The binder covers a patch of bacterial adenylyl-sulfate kinase where helices and loops present aromatic and aliphatic side chains, bordered by charged ones. It is a 64-residue helical minibinder that lays its second helix across this surface.

Target sequence: MLIIFSGLPGSGKSTIAQALAKQLNALYLRIDTIEQAIRKADEDNREMGPAGYFVAYSLAKENLQLGATVVADSVNPLALTRDAYRAIALSTRTGFLEIEIICSDIIEHRKRVETRVSEVEGLTLPDWKRVTELDYEPWNREHLILDSYSLSRDECVSWIIDVLSQCPPLEKSLNGGS

Starting binder: SSSELIKKVAEKIGKEKGVEIDEFYYAILANYIMYKFFEGEVDTNDEESVEKALREFFKEYLGL

Structure prediction before any mutation:
Amino acid sequence: MLIIFSGLPGSGKSTIAQALAKQLNALYLRIDTIEQAIRKADEDNREMGPAGYFVAYSLAKENLQLGATVVADSVNPLALTRDAYRAIALSTRTGFLEIEIICSDIIEHRKRVETRVSEVEGLTLPDWKRVTELDYEPWNREHLILDSYSLSRDECVSWIIDVLSQCPPLEKSLNGGS
Amino acid sequence: SSSELIKKVAEKIGKEKGVEIDEFYYAILANYIMYKFFEGEVDTNDEESVEKALREFFKEYLGL
């Protein structure tokens, strides 16, 4: 099973993704962790290039082929990046769940962006201006939407687990339209 | 949209360089553009900005 998280910086996405991965004993792939590790290893301070996402996609594919559950944690602001994770699940003949985490209250969202600290050592987090300037493309298909303003971390995790316990190919999220 | 712009520009460059770009590679290019956006080096709404970044990618990482 591939569980694909999407959401703006400061939405609470990573907090929920980590709690879910822990409860499922899943492989947790956070692009920020991968990229920062590569950056720290590059003493020449060369540009990151595509390395982080090659690592993320390759590890996801390999672990899905071994029968592991994988939680992929990145912003996924573009249809092209969302489509890539979905294609990896399909290529391994595994089920997937696409999850968008939002923070519906703009005051709370801004507060989170401006006050949070990175769990990834040395990573600089985007400021509110950069978050608001990000082109987060509208979704063009049904997916699970959870509002971290209205729901606690544990409520979000419980909801995702309930969805996973159902038959995913025939299932539609009641929250997919919000 | 940024996805449509990235795909359009990448297809143009691929045809010029005689290479075919598959679905996974479009995602690699999209992620590279988003990385450059967070660094303040690309305007994802400006075709010239996106094209310049993608041409740099092809040259630097594909040798084209």
């Amino acid at each position: 099973m591939l569980i694909i998280f999407s959401g703006l910086p400061g939405s609470g996405k990573s907090t929920i993704a980590q709690a879910l991965a822990k409860q499922l004993n899943a492989l947790y792939l956070r692009i920020d962790t991968i990229e920062q590790a590569i950056r720290k290893a590059d003493e020449d301070n060369r540009e990151m290039g595509p390395a982080g996402y090659f690592v993320a996609y390759s590890l996801a594919k390999e672990n899905l082929q071994l029968g592991a559950t994988v939680v992929a944690d990145s912003v996924n602001p573009l249809a092209l990046t969302r489509d890539a994770y979905r294609a990896i699940a399909l290529s391994t003949r595994t089920g997937f769940l696409e999850i968008e985490i939002i923070c519906s209250d703009i005051i709370e969202h801004r507060k989170r962006v401006e006050t949070r600290v990175s769990e990834v050592e040395g990573l600089t987090l985007p400021d509110w201006k950069r978050v608001t300037e990000l082109d987060y493309e509208p979704w063009n298909r049904e997916h699970l939407i959870l509002d971290s303003y209205s729901l606690s971390r544990d409520e979000c995790v419980s909801w995702i687990i309930d969805v996973l316990s159902q038959c995913p190919p025939l299932e539609k999220s009641l929250n997919g339209g919000s | 949209s940024s996805s449509e712009l990235i795909k359009k520009v990448a297809e143009k460059i691929g045809k010029e360089k005689g290479v075919e770009i598959d679905e996974f590679y479009y995602a690699i290019l999209a992620n590279y553009i988003m990385y450059k956006f967070f660094e303040g080096e690309v305007d994802t709404n400006d075709e010239e900005s996106v094209e310049k970044a993608l041409r740099e990618f092809f040259k630097e990482y594909l040798g084209l």

All structures and outcomes here are computed, and none has been confirmed by experiment. Each variant is built on the current lead, initially the starting binder, and compared with it.

## Variant 1: M34I

The binder's Met34 rests against target Pro77, Leu78 and Leu134. For M34I, we'd expect stronger binding than the starting design's. Ile34 keeps Pro77 and Leu78 but loses Leu134, so contacts alone don't explain the gain; a less flexible side chain may cost less to hold in place. M34I is carried forward.

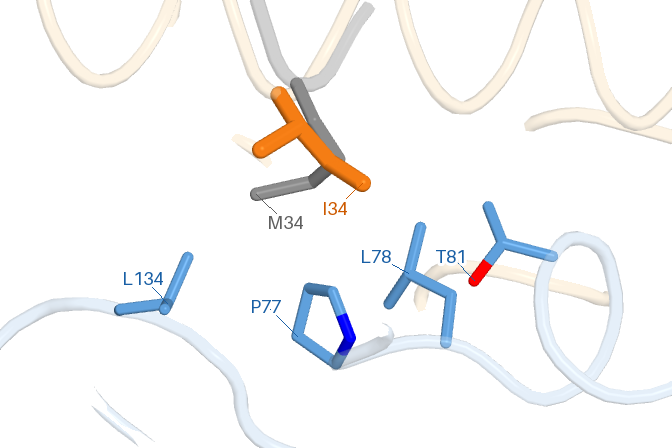
M34I near target Pro77, Leu78 and Leu134, with the old side chain gray, the new one orange and target residues blue. In every panel, a dashed line is a polar contact in that particular model; the text goes by what most predictions agree on, which may be fewer bonds.

## Variant 2: I34H/F37N

Ile34 touches target Pro77 and Leu78, while binder Phe37 lies against Arg130, Glu133 and Leu134. Swapped into the current lead, I34H/F37N severely impairs predicted binding. His34 contacts Pro77 and Leu134, and Asn37 only grazes Asp135. Two polar replacements probably cover this largely nonpolar patch poorly.

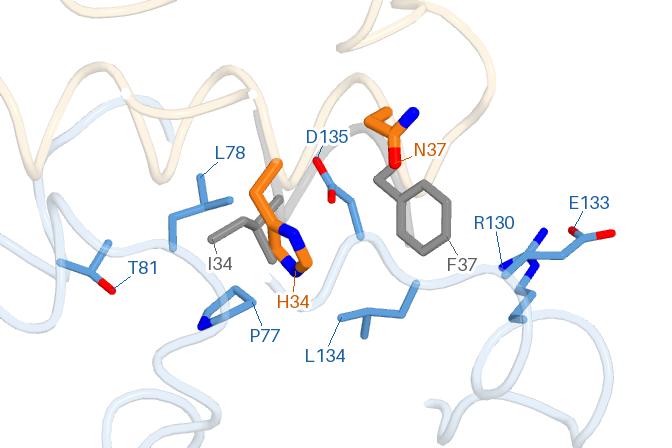
I34H/F37N near target Pro77, Leu78, Arg130 and Leu134.

## Variant 3: K36L/F37M

Binder Lys36 forms a salt bridge with target Glu47, and Phe37 is replaced alongside it. The K36L/F37M variant is predicted to bind about equally well. Leu36 makes no lasting contact, while Met37 meets Leu134 and Asp135. Binder Thr44 gains a hydrogen bond to Asp135, perhaps offsetting the lost bridge. Neither mutation is kept.

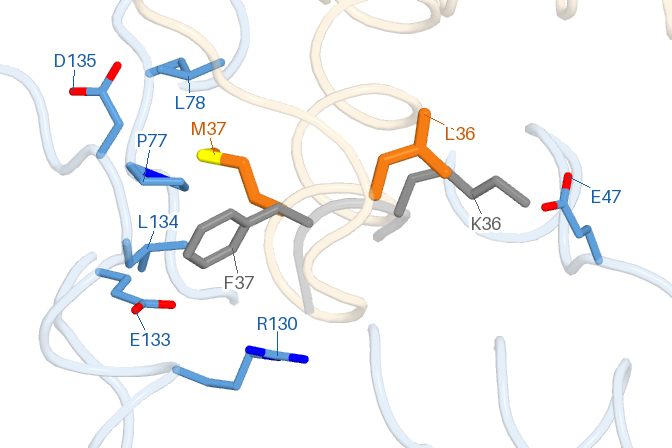
K36L/F37M near target Glu47, Leu134 and Asp135.

## Variant 4: Y35E/F37S

Binder Tyr35 leans on target Met48, and Phe37 on Arg130, Glu133 and Leu134. Y35E/F37S is likely a poorer binder than the current lead in the model. Ser37 has no stable partner, and the new glutamate sits near the target's own Glu35. Lost packing and charge repulsion could both contribute.

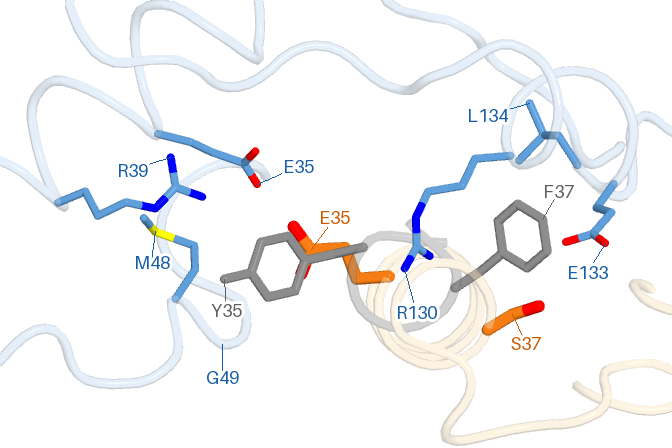
Y35E/F37S near target Glu35, Met48, Arg130 and Leu134.

## Variant 5: S1N/F37Q

Binder Ser1 hydrogen-bonds to target Glu137, and Phe37 again gives up its ring. Predicted affinity following S1N/F37Q is maintained. Asn1 rests against Glu137, and Gln37 hydrogen-bonds to the backbone of Glu133 and Asp135. Polar bonds can apparently stand in for the ring's packing, but the current lead stays.

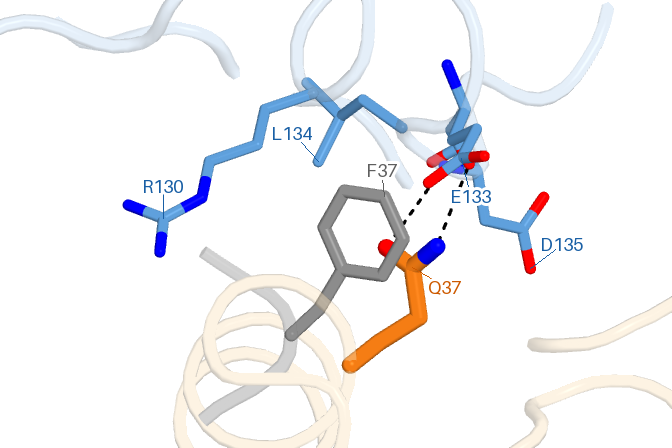
F37Q near target Glu133, Leu134 and Asp135.

## Variant 6: E23V/N45F

Binder Glu23 has no consistent partner, and Asn45, in a loop, just brushes target Asp135. Introduce E23V/N45F and you get an improvement in predicted binding. Val23 contacts Asp83 and Ala87, Phe45 contacts Leu78 and Asp135, and binder Asp43 gains a salt bridge with Arg130. Two nearly idle positions now bury surface, a plausible reason, though their shares can't be separated. Both mutations are kept.

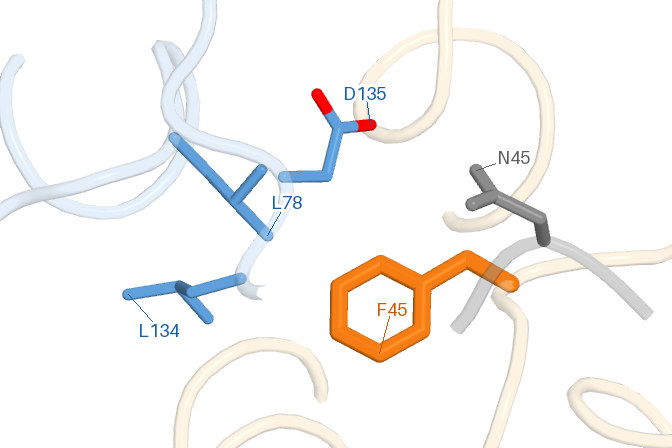
N45F near target Leu78, Leu134 and Asp135.

## Variant 7: S3H/F24G

Binder Ser3 hydrogen-bonds to target Glu137 and the backbone of Ala79 and Leu80, while Phe24 covers Ala84, Ala87 and Ile88. For S3H/F24G, we'd expect much weaker binding than the current lead's. His3 stays close but keeps only the backbone bond to Glu137. Gly24 loses touch, as does neighboring Val23. Broken hydrogen bonds and uncovered hydrophobic surface probably add up.

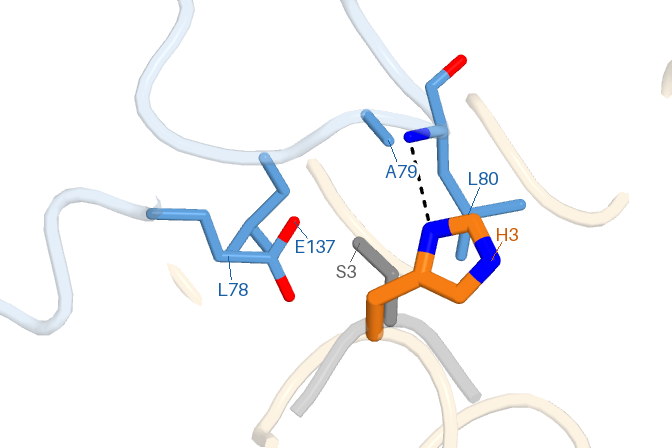
S3H near target Ala79, Leu80 and Glu137.

## Variant 8: I34L/F57S

Ile34 sits on target Pro77 and Leu78, and Phe57, in the binder's third helix, on Pro50. Swapped in, I34L/F57S sharply impairs modelled binding. Leu34 retains both partners, whereas Ser57 leaves Pro50. Losing the aromatic ring against proline is a plausible cause, though leucine's different shape may also matter.

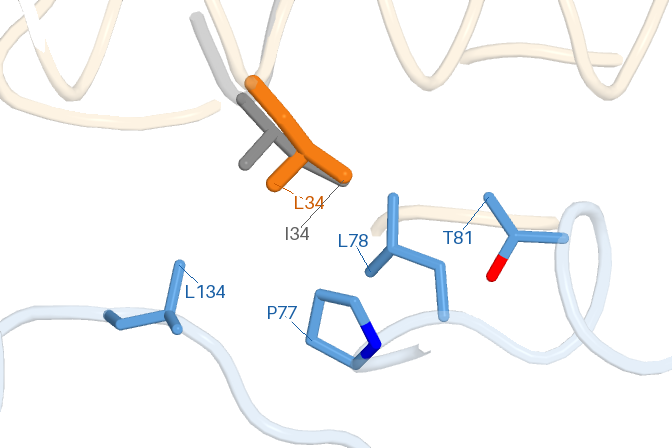
I34L near target Pro77 and Leu78.

## Variant 9: S1N/F38R

Ser1 now only skims target Glu137, while binder Phe38 nestles against Pro126, Arg130 and Leu134. The S1N/F38R variant probably binds far worse, by the prediction. Asn1 touches Glu137, Arg38 hardly reaches target Asp32 and Arg130, and binder Phe37 loses Arg130. Since S1N was tolerated in an earlier pair, suspicion falls on placing a positive charge in a nonpolar site beside another arginine.

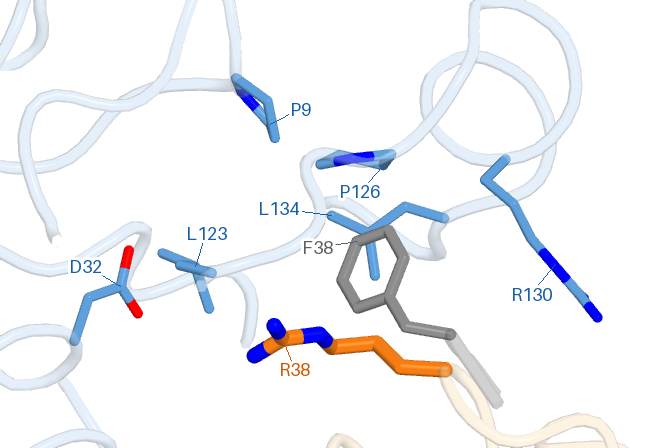
F38R near target Asp32, Pro126, Arg130 and Leu134.

## Variant 10: A27V/I34A

Binder Ala27 abuts target Tyr57, and Ile34 covers Pro77 and Leu78. A27V/I34A is predicted to be a far poorer binder than the current lead. The model finds no reliable placement for it, so there are no contacts to read. Crowding at position 27 and a cavity at 34 are both possible.

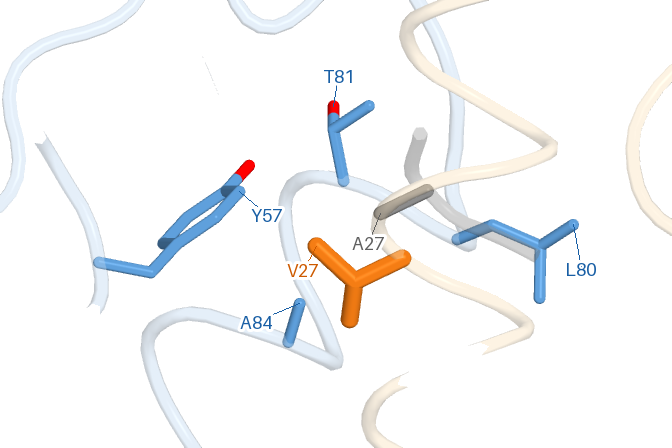
A27V near target Tyr57, Leu80, Thr81 and Ala84.

## Variant 11: S3R/F57Y

Ser3 bonds to target Ala79, Leu80 and Glu137, and binder Phe57 contacts Pro50. Computed affinity following S3R/F57Y decreases. Tyr57 of the binder keeps Pro50, while Arg3 trades serine's hydrogen bonds for packing and a salt bridge with Glu137. As with histidine, a larger residue seems unable to reproduce serine's close backbone bonding, although the added tyrosine hydroxyl could share the blame.

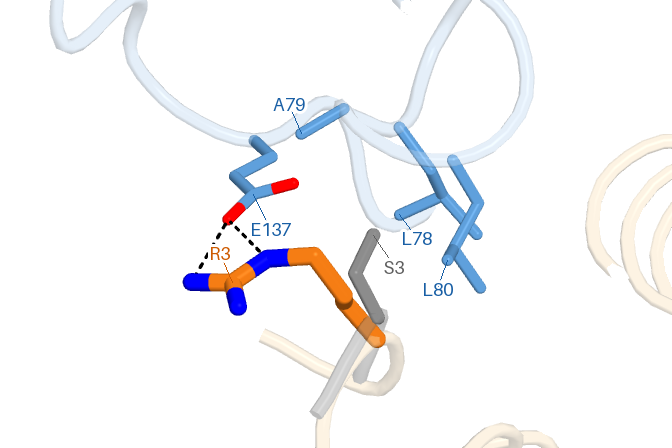
S3R near target Ala79, Leu80 and Glu137.

## Variant 12: A27G/Y35H

Ala27 touches target Tyr57, while binder Tyr35 contacts Glu47 and Met48 and hydrogen-bonds to the backbone of Arg46 and Met48. Introduce A27G/Y35H and predicted binding improves. His35 hydrogen-bonds to target Glu35, and Gly27 makes only faint contacts. Binder Ile28 regains Tyr57 and Asn31 regains Thr81. Glycine may let the helix settle closer, and histidine suits an acidic neighbor, but neither is tested alone. Both join the current lead.

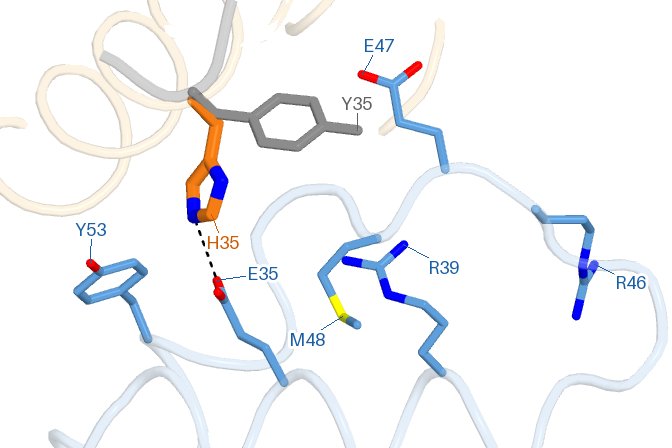
Y35H near target Glu35, Arg46, Glu47 and Met48.

## Variant 13: S2Y

Binder Ser2 hydrogen-bonds to target Asp135 and makes a backbone bond with Glu137. For S2Y, we'd expect weaker binding than the current lead's. Tyr2 keeps both bonds and adds packing against Asp135, so the contacts leave this decline unexplained. Serine stays.

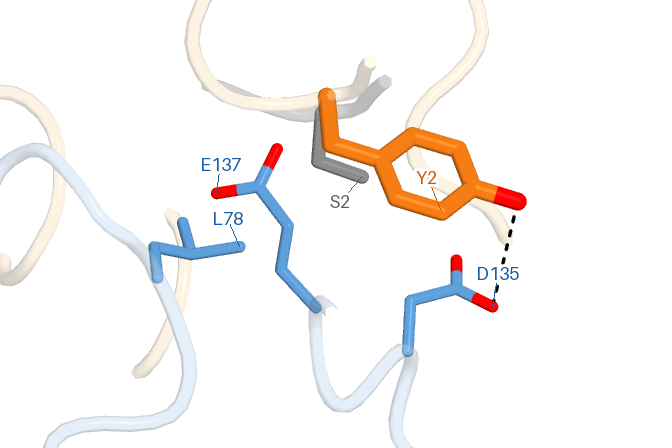
S2Y near target Leu78, Asp135 and Glu137.

## Variant 14: N31T/F37R

Binder Asn31 hydrogen-bonds to target Tyr53 and Tyr57 and touches Thr81; Phe37 lies along Arg130, Glu133 and Leu134. Swapped in, N31T/F37R impairs predicted binding. Thr31 merely rests on Tyr53, while Arg37 bonds to the Glu133 backbone and touches Asp135. That resembles the tolerated glutamine at 37, so asparagine's lost bonds may be the cost, though arginine's charge can't be excluded.

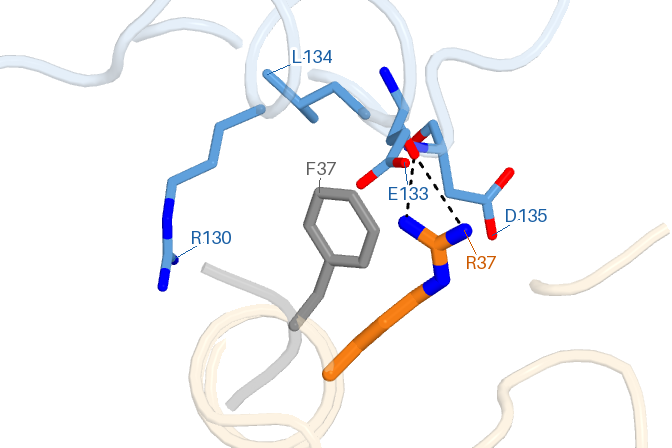
F37R near target Arg130, Glu133 and Asp135.

## Variant 15: Y26F/F45L

Binder Tyr26 lies on target Leu80, and Phe45 now contacts only Asp135. The Y26F/F45L variant binds about equally, the model suggests. Phe26 keeps Leu80, so the hydroxyl looks dispensable. Leu45 scarcely reaches Asp135, but binder Ser2 gains contacts there and with Leu78, perhaps compensating. The current lead stands.

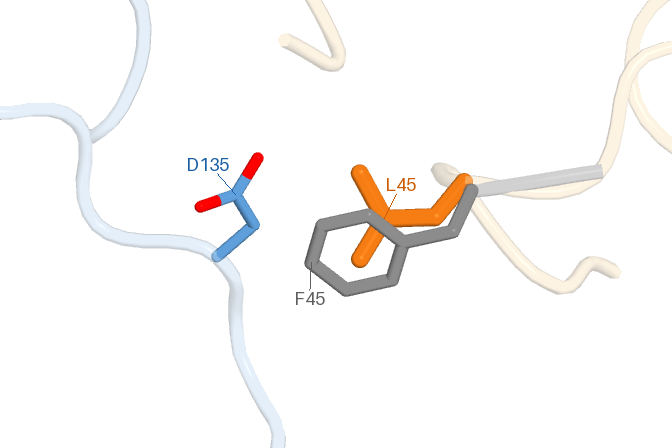
F45L near target Asp135.

## Variant 16: F24L

Binder Phe24 covers target Ala87 and Ile88. F24L is likely on par with the current lead in predicted binding. Leu24 contacts Ala84 and Ile88, suggesting that hydrophobic bulk serves here without an aromatic ring. The mutation is not kept.

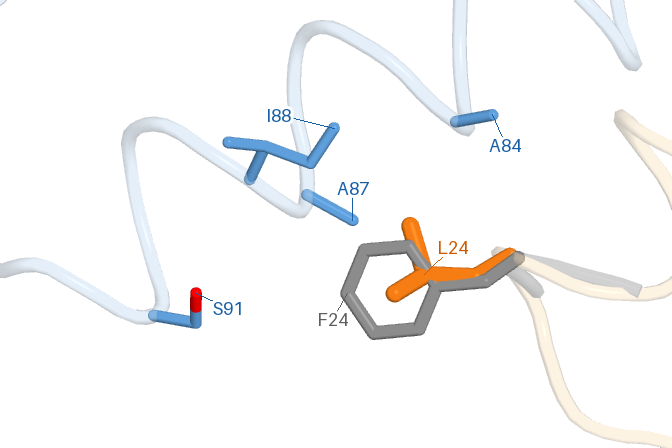
F24L near target Ala84, Ala87 and Ile88.

## Variant 17: S2R/K36P

Ser2 bonds to target Asp135 and Glu137, and Lys36 pairs with Glu47. Predicted affinity following S2R/K36P falls steeply. Arg2 still bonds to both partners and touches Leu78, but Pro36 loses Glu47, and binder Phe24 shifts from Ala87 and Ile88 to Phe54 and Tyr57. An earlier variant lost that salt bridge without net harm, so proline may be distorting the helix. Bulk at position 2, unfavorable with tyrosine, could contribute too.

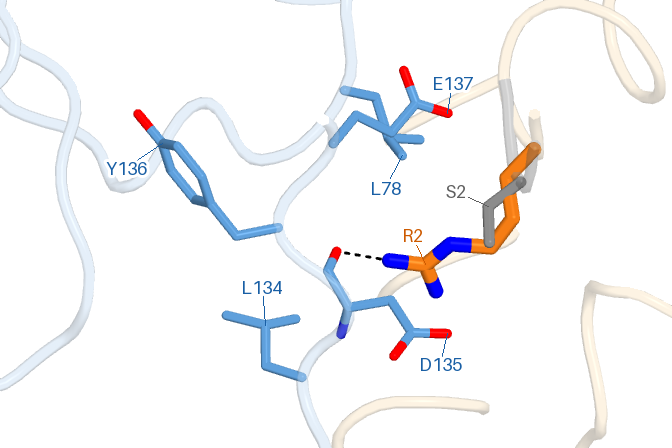
S2R near target Leu78, Asp135 and Glu137.

## What the predictions favor

The best design is variant 12, carrying E23V/A27G/M34I/Y35H/N45F. It has a confidently modelled interface and is predicted to bind far better than the starting binder.

Final binder: SSSELIKKVAEKIGKEKGVEIDVFYYGILANYIIHKFFEGEVDTFDEESVEKALREFFKEYLGL

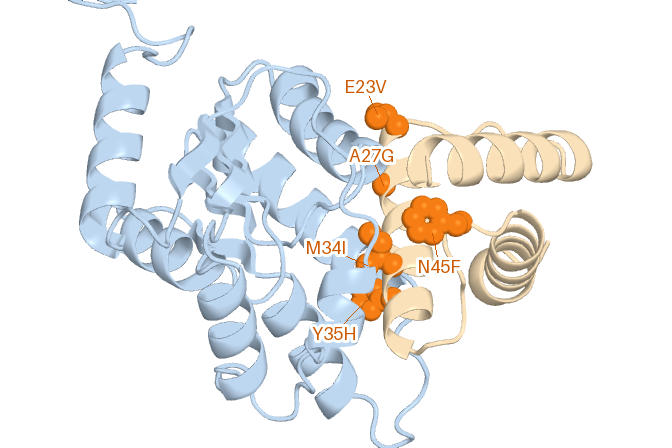
The final complex, with the target pale blue, the binder pale orange and side chains that differ from the start as orange spheres.

The predictions favor hydrophobic coverage by the binder: Ile34 on target Pro77 and Leu78, Phe38 against Pro126 and Leu134, phenylalanine or leucine at 24 on Ile88, an aromatic ring at 26 on Leu80, and Phe57 on Pro50. Nonpolar residues at 23 and 45 extend that coverage, and glycine at 27 leaves room beside target Tyr57.

Polar positions favor close hydrogen bonding: binder Ser2 and Ser3 at target Asp135, Glu137 and the Ala79–Leu80 backbone, Asn31 at Tyr53 and Tyr57, and His35 at Glu35. Position 37 is more forgiving, accepting methionine or glutamine in the pairs tried.

The models argue against bulky residues at binder positions 2 and 3, stripping the side chain from 24, 34 or 57, an acid at 35, proline at 36 and arginine at 38. Most of these preferences come from paired mutations, and only M34I, S2Y and F24L are tested alone.